# Tuning an antibody against a molybdopterin synthase sulfur carrier subunit

The target is the molybdopterin synthase sulfur carrier subunit from the Terrabacteria group.

Target sequence: MASRILKAVITHEMRPHRPMKIAIKLFAGLRDRAGTGDLSVELPEGATVRDAIEAAQHNAPKKWAAPTSLMAAVNNEYVEFTDTVADGDELALIPPVSGG

Starting antibody Fv, with VH and VL each numbered sequentially: VH: QVQLQESGGGLVQPRGSLKLSCAASGFTFSSNRMNWVRQAPGKGLEWVARIKKGPDGSATYYADSVRDRFTISRDDSQSMLYLQMNNLKTEDTGIYYCVRPGNPPSPQYWGQGTTLTVSS VL: DIQLTQSPSSLAVSAGEKVTMNCKSSQNLLVFDGFYFLMAWYRQKPGQSPKLLIYWLNNRASGVPDRFTGSGSGTDFTLTISSVQAEDLAVYYCKQSYRVWTFGGGTKLEIK

Predicted starting complex, target first:
């Protein structure tokens, strides 16, 4: 069981159920590997960018692995994977552009 | 209806201080990063400062032109964004906008601005 | 410390003409972590607050007509208006959003 799932269960007991809806936008080769350029995920309150990426991997039409140098932006601003997301956020996942 | 309403602008002498406010409504303020952007008369846009959400430590970021003189802060219980401006200079003159960042489907909102004039 | 330089600073065209405006970054954004995807364009009509026009290089914001097109890569970015309308009288700003926001100096568009 992932530690993030356990943390969500613990915080859930302390708070009302309010899943967050996050819009995910996948760019470049990541879009092709995932089978879509756009998807939506639902996450518990307190979830991070990393949690959103994992949910996107689960919800995508195709199974895909995140590249090691993936960049994330929330609402057109760079974020770290440990930053939290909020209800209604748009999370862009941007793989490194190949040299060329 | 999302609204951002700036206030607190005015005429201040050089080296003076002033605090700007931005009242936010129509969205969950505590779940959003916030920015200040300014525009000198007849000039372009200049980003001033950003503040992250409380769960992200309310971390602050500043343009080099204002670092150590300006302080961005927030009060999530009142849905207020602030900009404390100290040691003001004539080049700080301009319209100051409160900005909620976003892209569709999360729309971006700008206030109407409040005007600061720094003049002797 | 990324700087954005817009050109031309101003131009005047007749309604129906095609307009292209340029935004050049001081650094190659592809080399700098694929940054160009965070390029945006804003329109500021006289007396109004800026409004987001194009986000993530080439996506139109809600309600923006398809005559507006964003493009570019590397250090060179463009905004194109395929058939200028009288209502397009404004100053246009490019912006990059990697870590901090940086705006270009603006291109003023006038209609003859």
């Amino acid at each position: 069981m992932a530690s993030r799932i356990l943390k969500a269960v613990i915080t859930h007991e302390m708070r009302p159920h309010r899943p967050m809806k996050i819009a995910i936008k996948l760019f470049a080769g990541l879009r092709d590997r995932a089978g879509t350029g756009d998807l939506s995920v639902e996450l518990p309150e307190g979830a991070t960018v990393r949690d959103a990426i994992e949910a996107a991997q689960h919800n995508a039409p195709k199974k895909w692995a995140a590249p090691t140098s993936l960049m994330a932006a929330v609402n057109n601003e760079y974020v770290e994977f440990t930053d939290t997301v909020a209800d209604g956020d748009e999370l862009a996942l941007i793989p490194p552009v190949s040299g060329g | 209806q999302v609204q951002l309403q700036e206030s607190g602008g005015g005429l201040v002498q050089p080296r003076g201080s002033l605090k700007l406010s931005c009242a936010a409504s129509g969205f969950t303020f505590s779940s959003n990063r916030m920015n200040w952007v300014r525009q000198a008369p007849g000039k372009g846009l200049e980003w001033v400062a950003r503040i992250k959400k409380g769960p992200d430590g309310s971390a602050t970021y500043y343009a080099d032109s204002v670092r150590d003189r300006f302080t961005i802060s927030r009060d999530d219980s009142q849905s207020m964004l602030y900009l404390q401006m100290n040691n003001l200079k004539t080049e700080d003159t301009g319209i100051y906008y409160c900005v909620r960042p976003g892209n569709p489907p999360s729309p971006q909102y700008w206030g109407q601005g409040t005007t600061l004039t720094v003049s002797s | 410390d990324i700087q954005l330089t817009q050109s031309p600073s101003s131009l005047a065209v007749s309604a129906g003409e095609k307009v292209t405006m340029n935004c050049k970054s001081s650094q190659n954004l592809l080399v700098f972590d694929g940054f160009y995807f965070l390029m945006a364009w804003y329109r500021q009509k006289p007396g109004q607050s800026p409004k987001l026009l194009i986000y993530w290089l080439n996506n139109r914001a809600s309600g923006v007509p398809d005559r507006f097109t964003g493009s570019g890569s590397g250090t060179d970015f463009t905004l194109t208006i395929s058939s200028v309308q009288a209502e397009d009288l404004a100053v246009y700003y490019c912006k990059q959003s990697y870590r901090v926001w940086t705006f270009g100096g603006g291109t003023k568009l006038e209609i003859k």

All structures and binding effects here are computed rather than measured, and may be mistaken.

## Trial 1: VH G102P

With VH G102P, in CDR-H3, the design ranks better than the starting antibody. Glycine only grazes target N75, whereas the proline's backbone forms a hydrogen bond with it. Proline restricts backbone motion, so it may hold the loop in a suitable shape. Although VH P101 loses its packing against target E77, and VL F37 against target I94, this design becomes the parent sequence for the next trial.

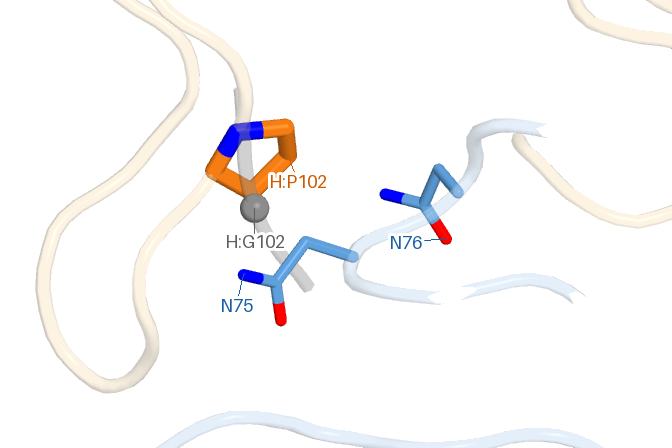
VH G102P beside target N75 and N76, with the old side chain in gray, the new one in orange and target residues in blue. Each close-up shows one of several predicted models, with close polar atoms joined by dashes; only those that persist from model to model count as bonds in the text.

## Trial 2: VL G34A

VL G34A, in CDR-L1, leaves the ranking about level. Glycine has no steady contact, and alanine's methyl group settles against target M71. However, VL L38 loses its own contact with M71, so one hydrophobic contact may simply replace another. The swap is not kept.

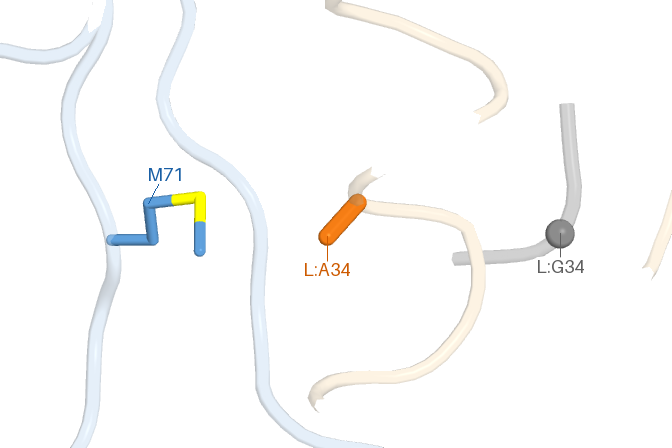
VL G34A and target M71, with the old binder overlaid on the new pose.

## Trial 3: VH K52R with VL Y36N, L38I and R99K

Combining VH K52R with VL Y36N, L38I and R99K gives a design that ranks far worse. In the parent sequence, VH K52 makes a salt bridge with target D83, VL L38 rests on target M71, VL R99 lies against target Y78, and VL Y36 has no steady partner. The variant cannot be placed reliably on the target, so its contacts offer no explanation. Even a mostly conservative set can be costly, and this one is discarded.

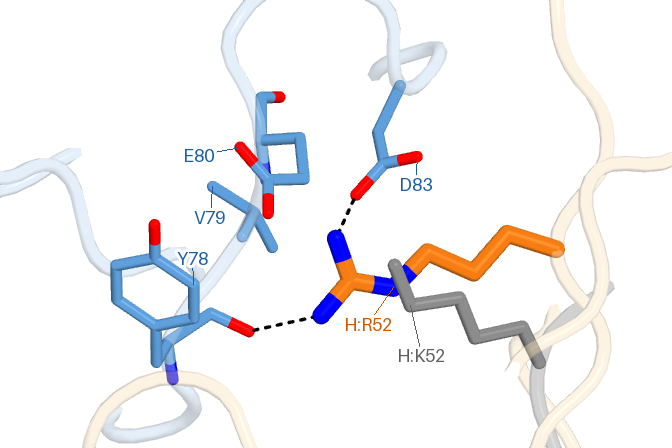
VH K52R with target Y78, V79, E80 and D83.

## Trial 4: VH N103D with VL D33S, Y55L and Y98W

VH N103D with VL D33S, Y55L and Y98W comes out behind in the prediction and is dropped. VL D33 contacts target A28 and shares a backbone hydrogen bond with target P95, while serine only skims that region. VL V31 also loses its backbone bond to target V97, suggesting a loosened CDR-L1.

Elsewhere, VH 103 stays marginal, VL 55 still meets target N76, and VL 98 shifts from target M71 to Y78. No single swap can be blamed.

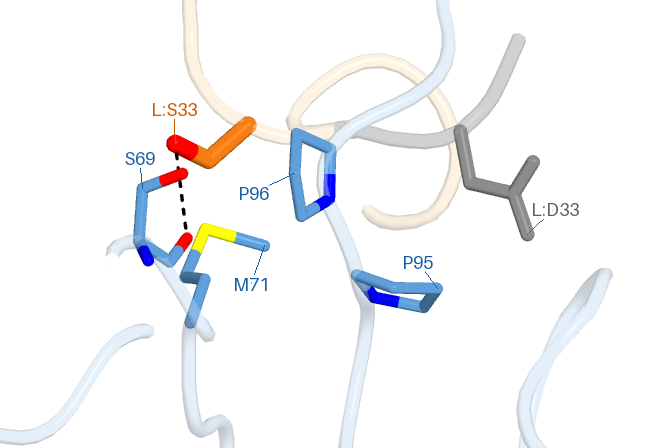
VL D33S near target S69, M71, P95 and P96, with the old binder overlaid on the new pose.

## Trial 5: VL G34N

The prediction for VL G34N is about even with the parent sequence, which stays. Where glycine has no steady contact, asparagine just brushes target I94. VH N35 gains a hydrogen bond to target E77 while VL V31 loses its backbone bond to target V97, and these changes may cancel.

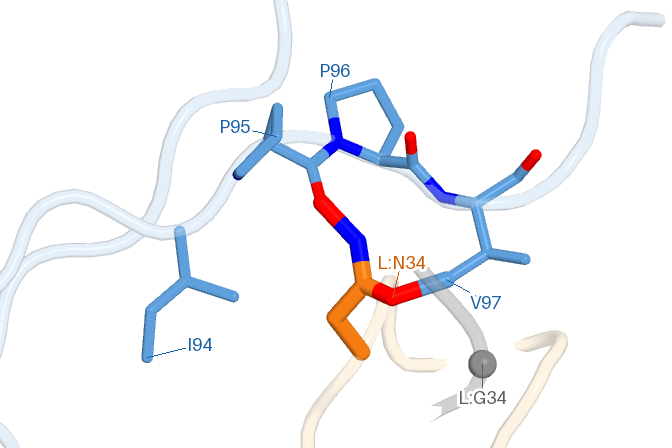
VL G34N near target I94, P95, P96 and V97, with the old binder overlaid on the new pose.

## Trial 6: VL G34Q, F35L, N59D and Y98G

A design carrying VL G34Q, F35L, N59D and Y98G is expected to be a stronger binder and becomes the parent sequence. Unlike glycine, VL Q34 hydrogen-bonds to the target backbone at S69 and I94 and nestles against target M71 and P96. Its length plausibly reaches polar groups that asparagine misses.

In CDR-L2, previously unengaged VL 59 gains a salt bridge to target K25. VL 35 remains without a steady partner, and VL 98 gives up its packing against target M71. Glutamine and aspartate are likely contributors, but neither is tested alone.

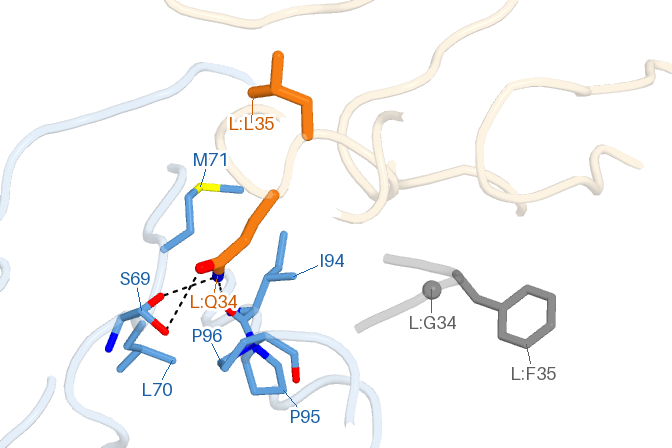
VL G34Q and F35L with target S69, L70, M71, I94, P95 and P96, the old binder overlaid on the new pose.

## Trial 7: VH P104T with VL D33E

Together, VH P104T and VL D33E come out ahead in the prediction, and both are carried forward. VH P104 leans on target E90, whereas threonine forms a backbone-to-backbone hydrogen bond with target G88. Replacing proline frees the backbone and restores an amide hydrogen, which may permit this pairing.

VL 33 only grazes target M71 in either form. Further away, VL S97 gains hydrogen bonds to the target backbone at N76 and Y78, which could also contribute.

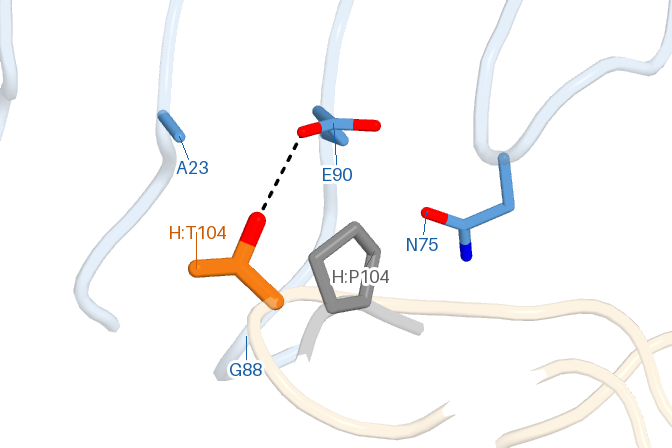
VH P104T among target A23, N75, G88 and E90.

## Trial 8: VH R33S with VL L30I

Pairing VH R33S with VL L30I makes little difference to the ranking, and neither is kept. In CDR-H1, arginine forms a salt bridge with target E77 and a hydrogen bond to the backbone of target Y78. Serine gives these up but hydrogen-bonds to E77, so a neutral polar partner may suffice. At VL 30, isoleucine meets target V97 as leucine does.

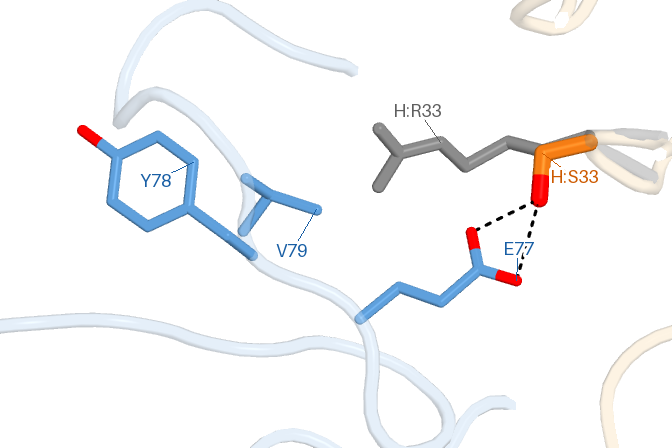
VH R33S beside target E77, Y78 and V79.

## Trial 9: VH R33V with VL N28T

The design with VH R33V and VL N28T ranks worse and is set aside. Valine loses arginine's salt bridge and hardly reaches target E77. Unlike serine, its side chain cannot donate a hydrogen bond, which suggests that this carboxylate needs a polar neighbor. VL 28 has no steady contact either way, but VL Y36 loses its hold on target I94, P95 and V97, so an effect through CDR-L1 is also possible.

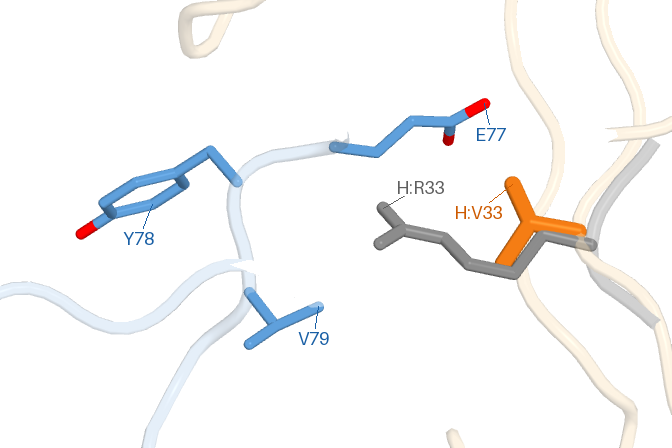
VH R33V beside target E77, Y78 and V79.

## Trial 10: VL F37Y

On its own, VL F37Y ranks about the same as the parent sequence and is not adopted. Both rings lie against target F27 and I94, and the added hydroxyl finds no bonding partner on the target. VH R50 loses its salt bridge to target E77, and VL Y36 its contacts with target I94 and P95, without evident net cost.

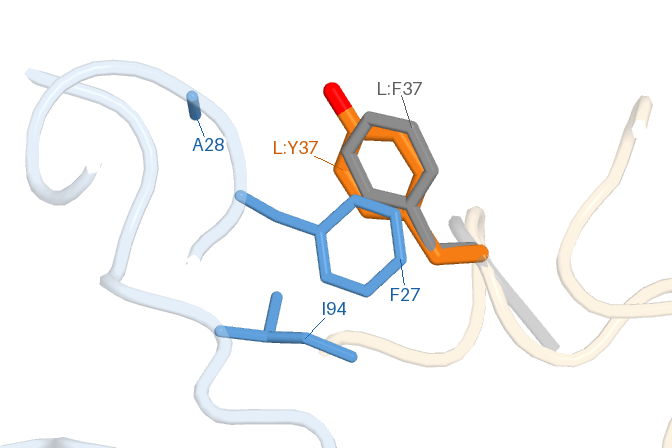
VL F37Y with target F27, A28 and I94.

## Trial 11: VL L30P, Q34R, F37Y and R99S

VL L30P, Q34R, F37Y and R99S yield what is expected to be a weaker binder, so the parent sequence stands. Arginine at VL 34 keeps glutamine's backbone bonds and touches more of the target, while VL 37 keeps its packing. But proline at VL 30 loses target V97, serine at VL 99 loses target Y78, and VL Y36 disengages. These losses may outweigh the richer contacts at one position.

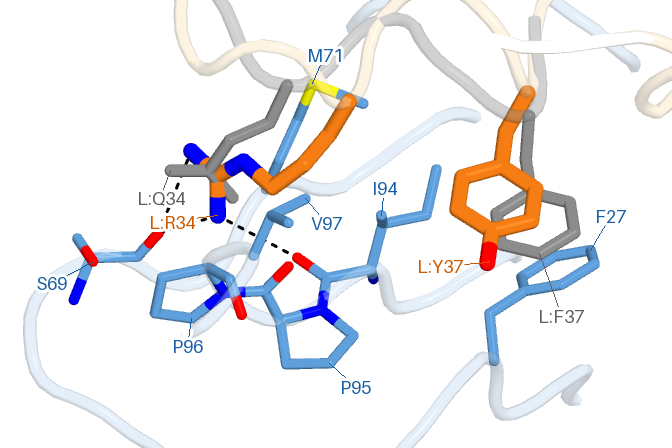
VL Q34R and F37Y with target F27, S69, M71, I94, P95, P96 and V97.

## Trial 12: VH P55T and N103H with VL F37Y and R99L

The ranking holds roughly steady under VH P55T and N103H with VL F37Y and R99L, and the set is not kept. VH T55 adds a hydrogen bond to target T84, and VH H103 adds bonds to target D87 and D89. VL 37 packs as before, but VL Y36 loses its contacts, perhaps offsetting those gains.

Leucine at VL 99 still rests against target Y78 without arginine's hydrogen bond, hinting that packing is what matters most there.

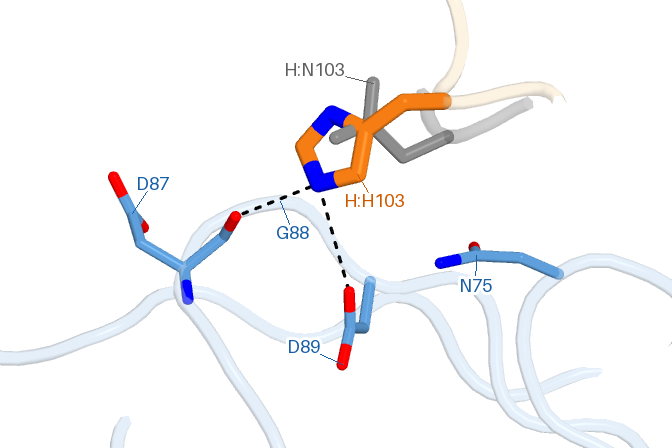
VH N103H near target N75, D87, G88 and D89.

## Trial 13: VH P55A and P105A with VL Y36Q and F37Y

With VH P55A and P105A plus VL Y36Q and F37Y, the design ranks better and becomes the parent sequence. The swapped residues' own contacts do not explain why. VH 55 loosens its contact with target T84, VH 105 has no steady partner either way, VL 36 lets go of target I94, P95 and V97, and VL 37 packs as before.

The benefit may be indirect. VH T104 gains packing and further hydrogen bonding with target G88, and VL Q34 gains a bond to the backbone of target P95.

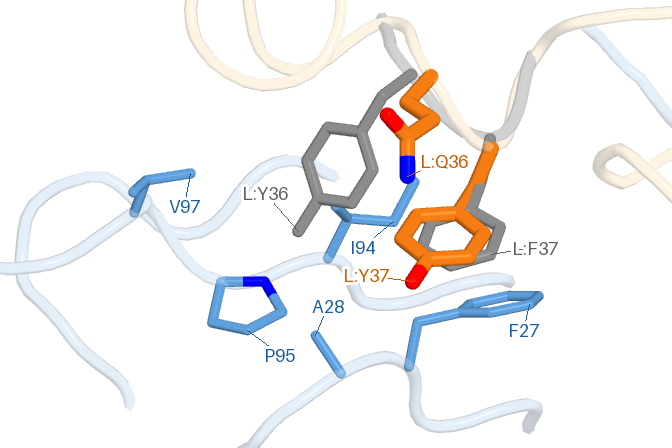
VL F37Y and Y36Q with target F27, A28, I94, P95 and V97.

## Trial 14: VH D56N with VL L30Y, Y37W and R99G

VH D56N with VL L30Y, Y37W and R99G falls far behind in the prediction and is rejected. Asparagine at VH 56 removes a negative charge close to target D83, but also loses a hydrogen bond to the backbone of target T84. Glycine at VL 99 nearly abandons target Y78.

The larger residues at VL 30 and 37 keep their partners, yet VL Q34 loses its bonds to target S69 and I94, possibly because the added bulk shifts CDR-L1.

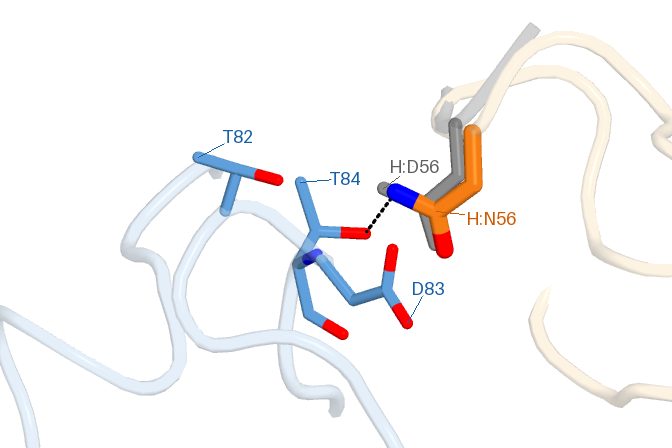
VH D56N beside target T82, D83 and T84.

## Trial 15: VH R50S with VL E33D, Y55N and R99G

A much weaker binder is expected from VH R50S with VL E33D, Y55N and R99G, so none is retained. VH 50 and VL 33 lose only glancing contacts. The framework residue VL Y55 hydrogen-bonds to target E90, whereas the shorter asparagine bonds to target N76 instead. VL G99 again gives up packing and hydrogen bonding with target Y78. That recurring loss makes R99G a suspect, though it is not isolated.

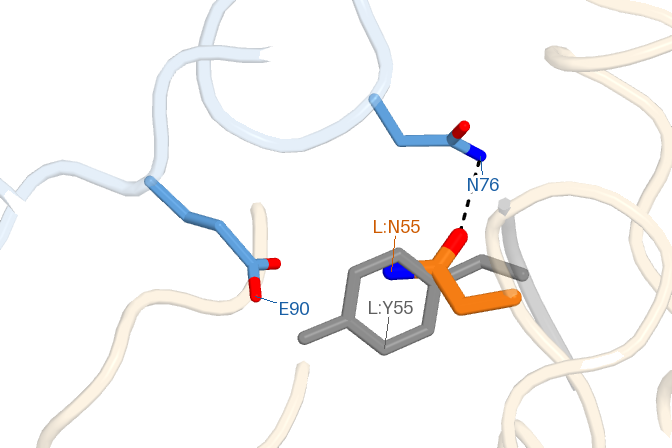
VL Y55N with target N76 and E90.

## Trial 16: VH T104E with VL L30N, L35D and Y37N

The combination of VH T104E with VL L30N, L35D and Y37N ranks worse, leaving the parent sequence in place. VH E104 keeps the backbone pairing with target G88 but trades threonine's other contacts for target A23. VL N30 still meets target V97, while VL N37 retains target F27 and loses I94.

VL D35 presses against target M71 and I94, where leucine only brushes M71, and VL Q34 loses much of its grip. Placing polar and charged groups on this hydrophobic surface probably carries a desolvation cost.

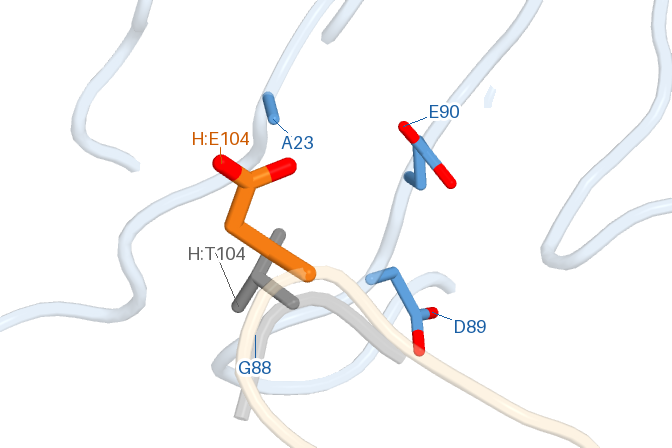
VH T104E among target A23, G88, D89 and E90.

## Trial 17: VH K53S

VH K53S, in CDR-H2, comes out about level and is not kept. Lysine lies against target T84 and hydrogen-bonds to it, whereas serine scarcely reaches it. VH R50 regains its salt bridge with target E77, so either that compensates or the lysine contributes little.

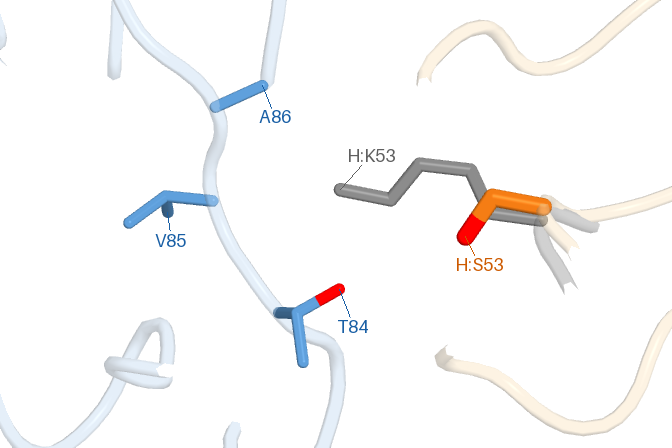
VH K53S near target T84, V85 and A86.

## The resulting design

The best design comes from trial 13 and ranks far better than the start, with a confidently predicted interface. It carries VH P55A, G102P, P104T and P105A, and VL D33E, G34Q, F35L, Y36Q, F37Y, N59D and Y98G.

Final sequence: VH: QVQLQESGGGLVQPRGSLKLSCAASGFTFSSNRMNWVRQAPGKGLEWVARIKKGADGSATYYADSVRDRFTISRDDSQSMLYLQMNNLKTEDTGIYYCVRPPNTASPQYWGQGTTLTVSS VL: DIQLTQSPSSLAVSAGEKVTMNCKSSQNLLVFEQLQYLMAWYRQKPGQSPKLLIYWLNDRASGVPDRFTGSGSGTDFTLTISSVQAEDLAVYYCKQSGRVWTFGGGTKLEIK

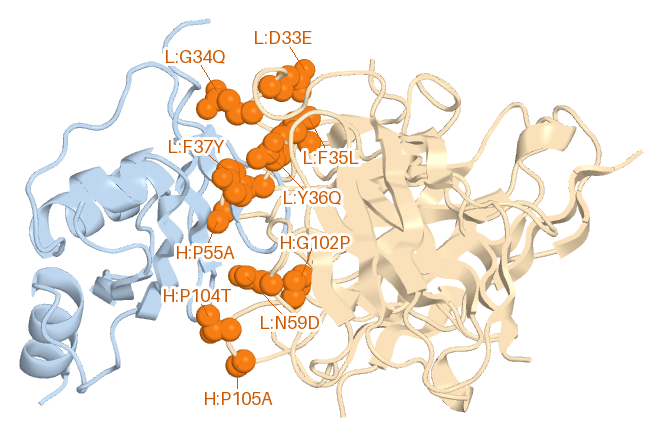
The whole final complex, with the target in pale blue, the binder in pale orange and side chains that differ from the start as orange spheres.

## What this target wants from a binder

The predictions favor hydrogen bonds to the target's loops. In VH, that means proline at 102 beside target N75 and threonine at 104 beside target G88. In VL, it means glutamine at 34, reaching the backbone of target S69, I94 and P95. Only the proline's benefit is shown in isolation.

The target's hydrophobic surface at F27, M71, I94 and V97 appears to suit leucines at VL 30 and 38, phenylalanine or tyrosine at VL 37, and the unvaried VL W56. Target Y78 seems to want a side chain at VL 99 that packs against it, as arginine and leucine do. Charged target residues are best met by polar partners: arginine or serine at VH 33 for E77, lysine at VH 52 for D83, tyrosine at VL 55 for E90, and aspartate at VL 59 for K25.

On the evidence of grouped swaps, the predictions disfavor glycine or serine at VL 99, valine at VH 33, small polar residues on the hydrophobic surface, and changes that pull VL Q34 away from the target backbone.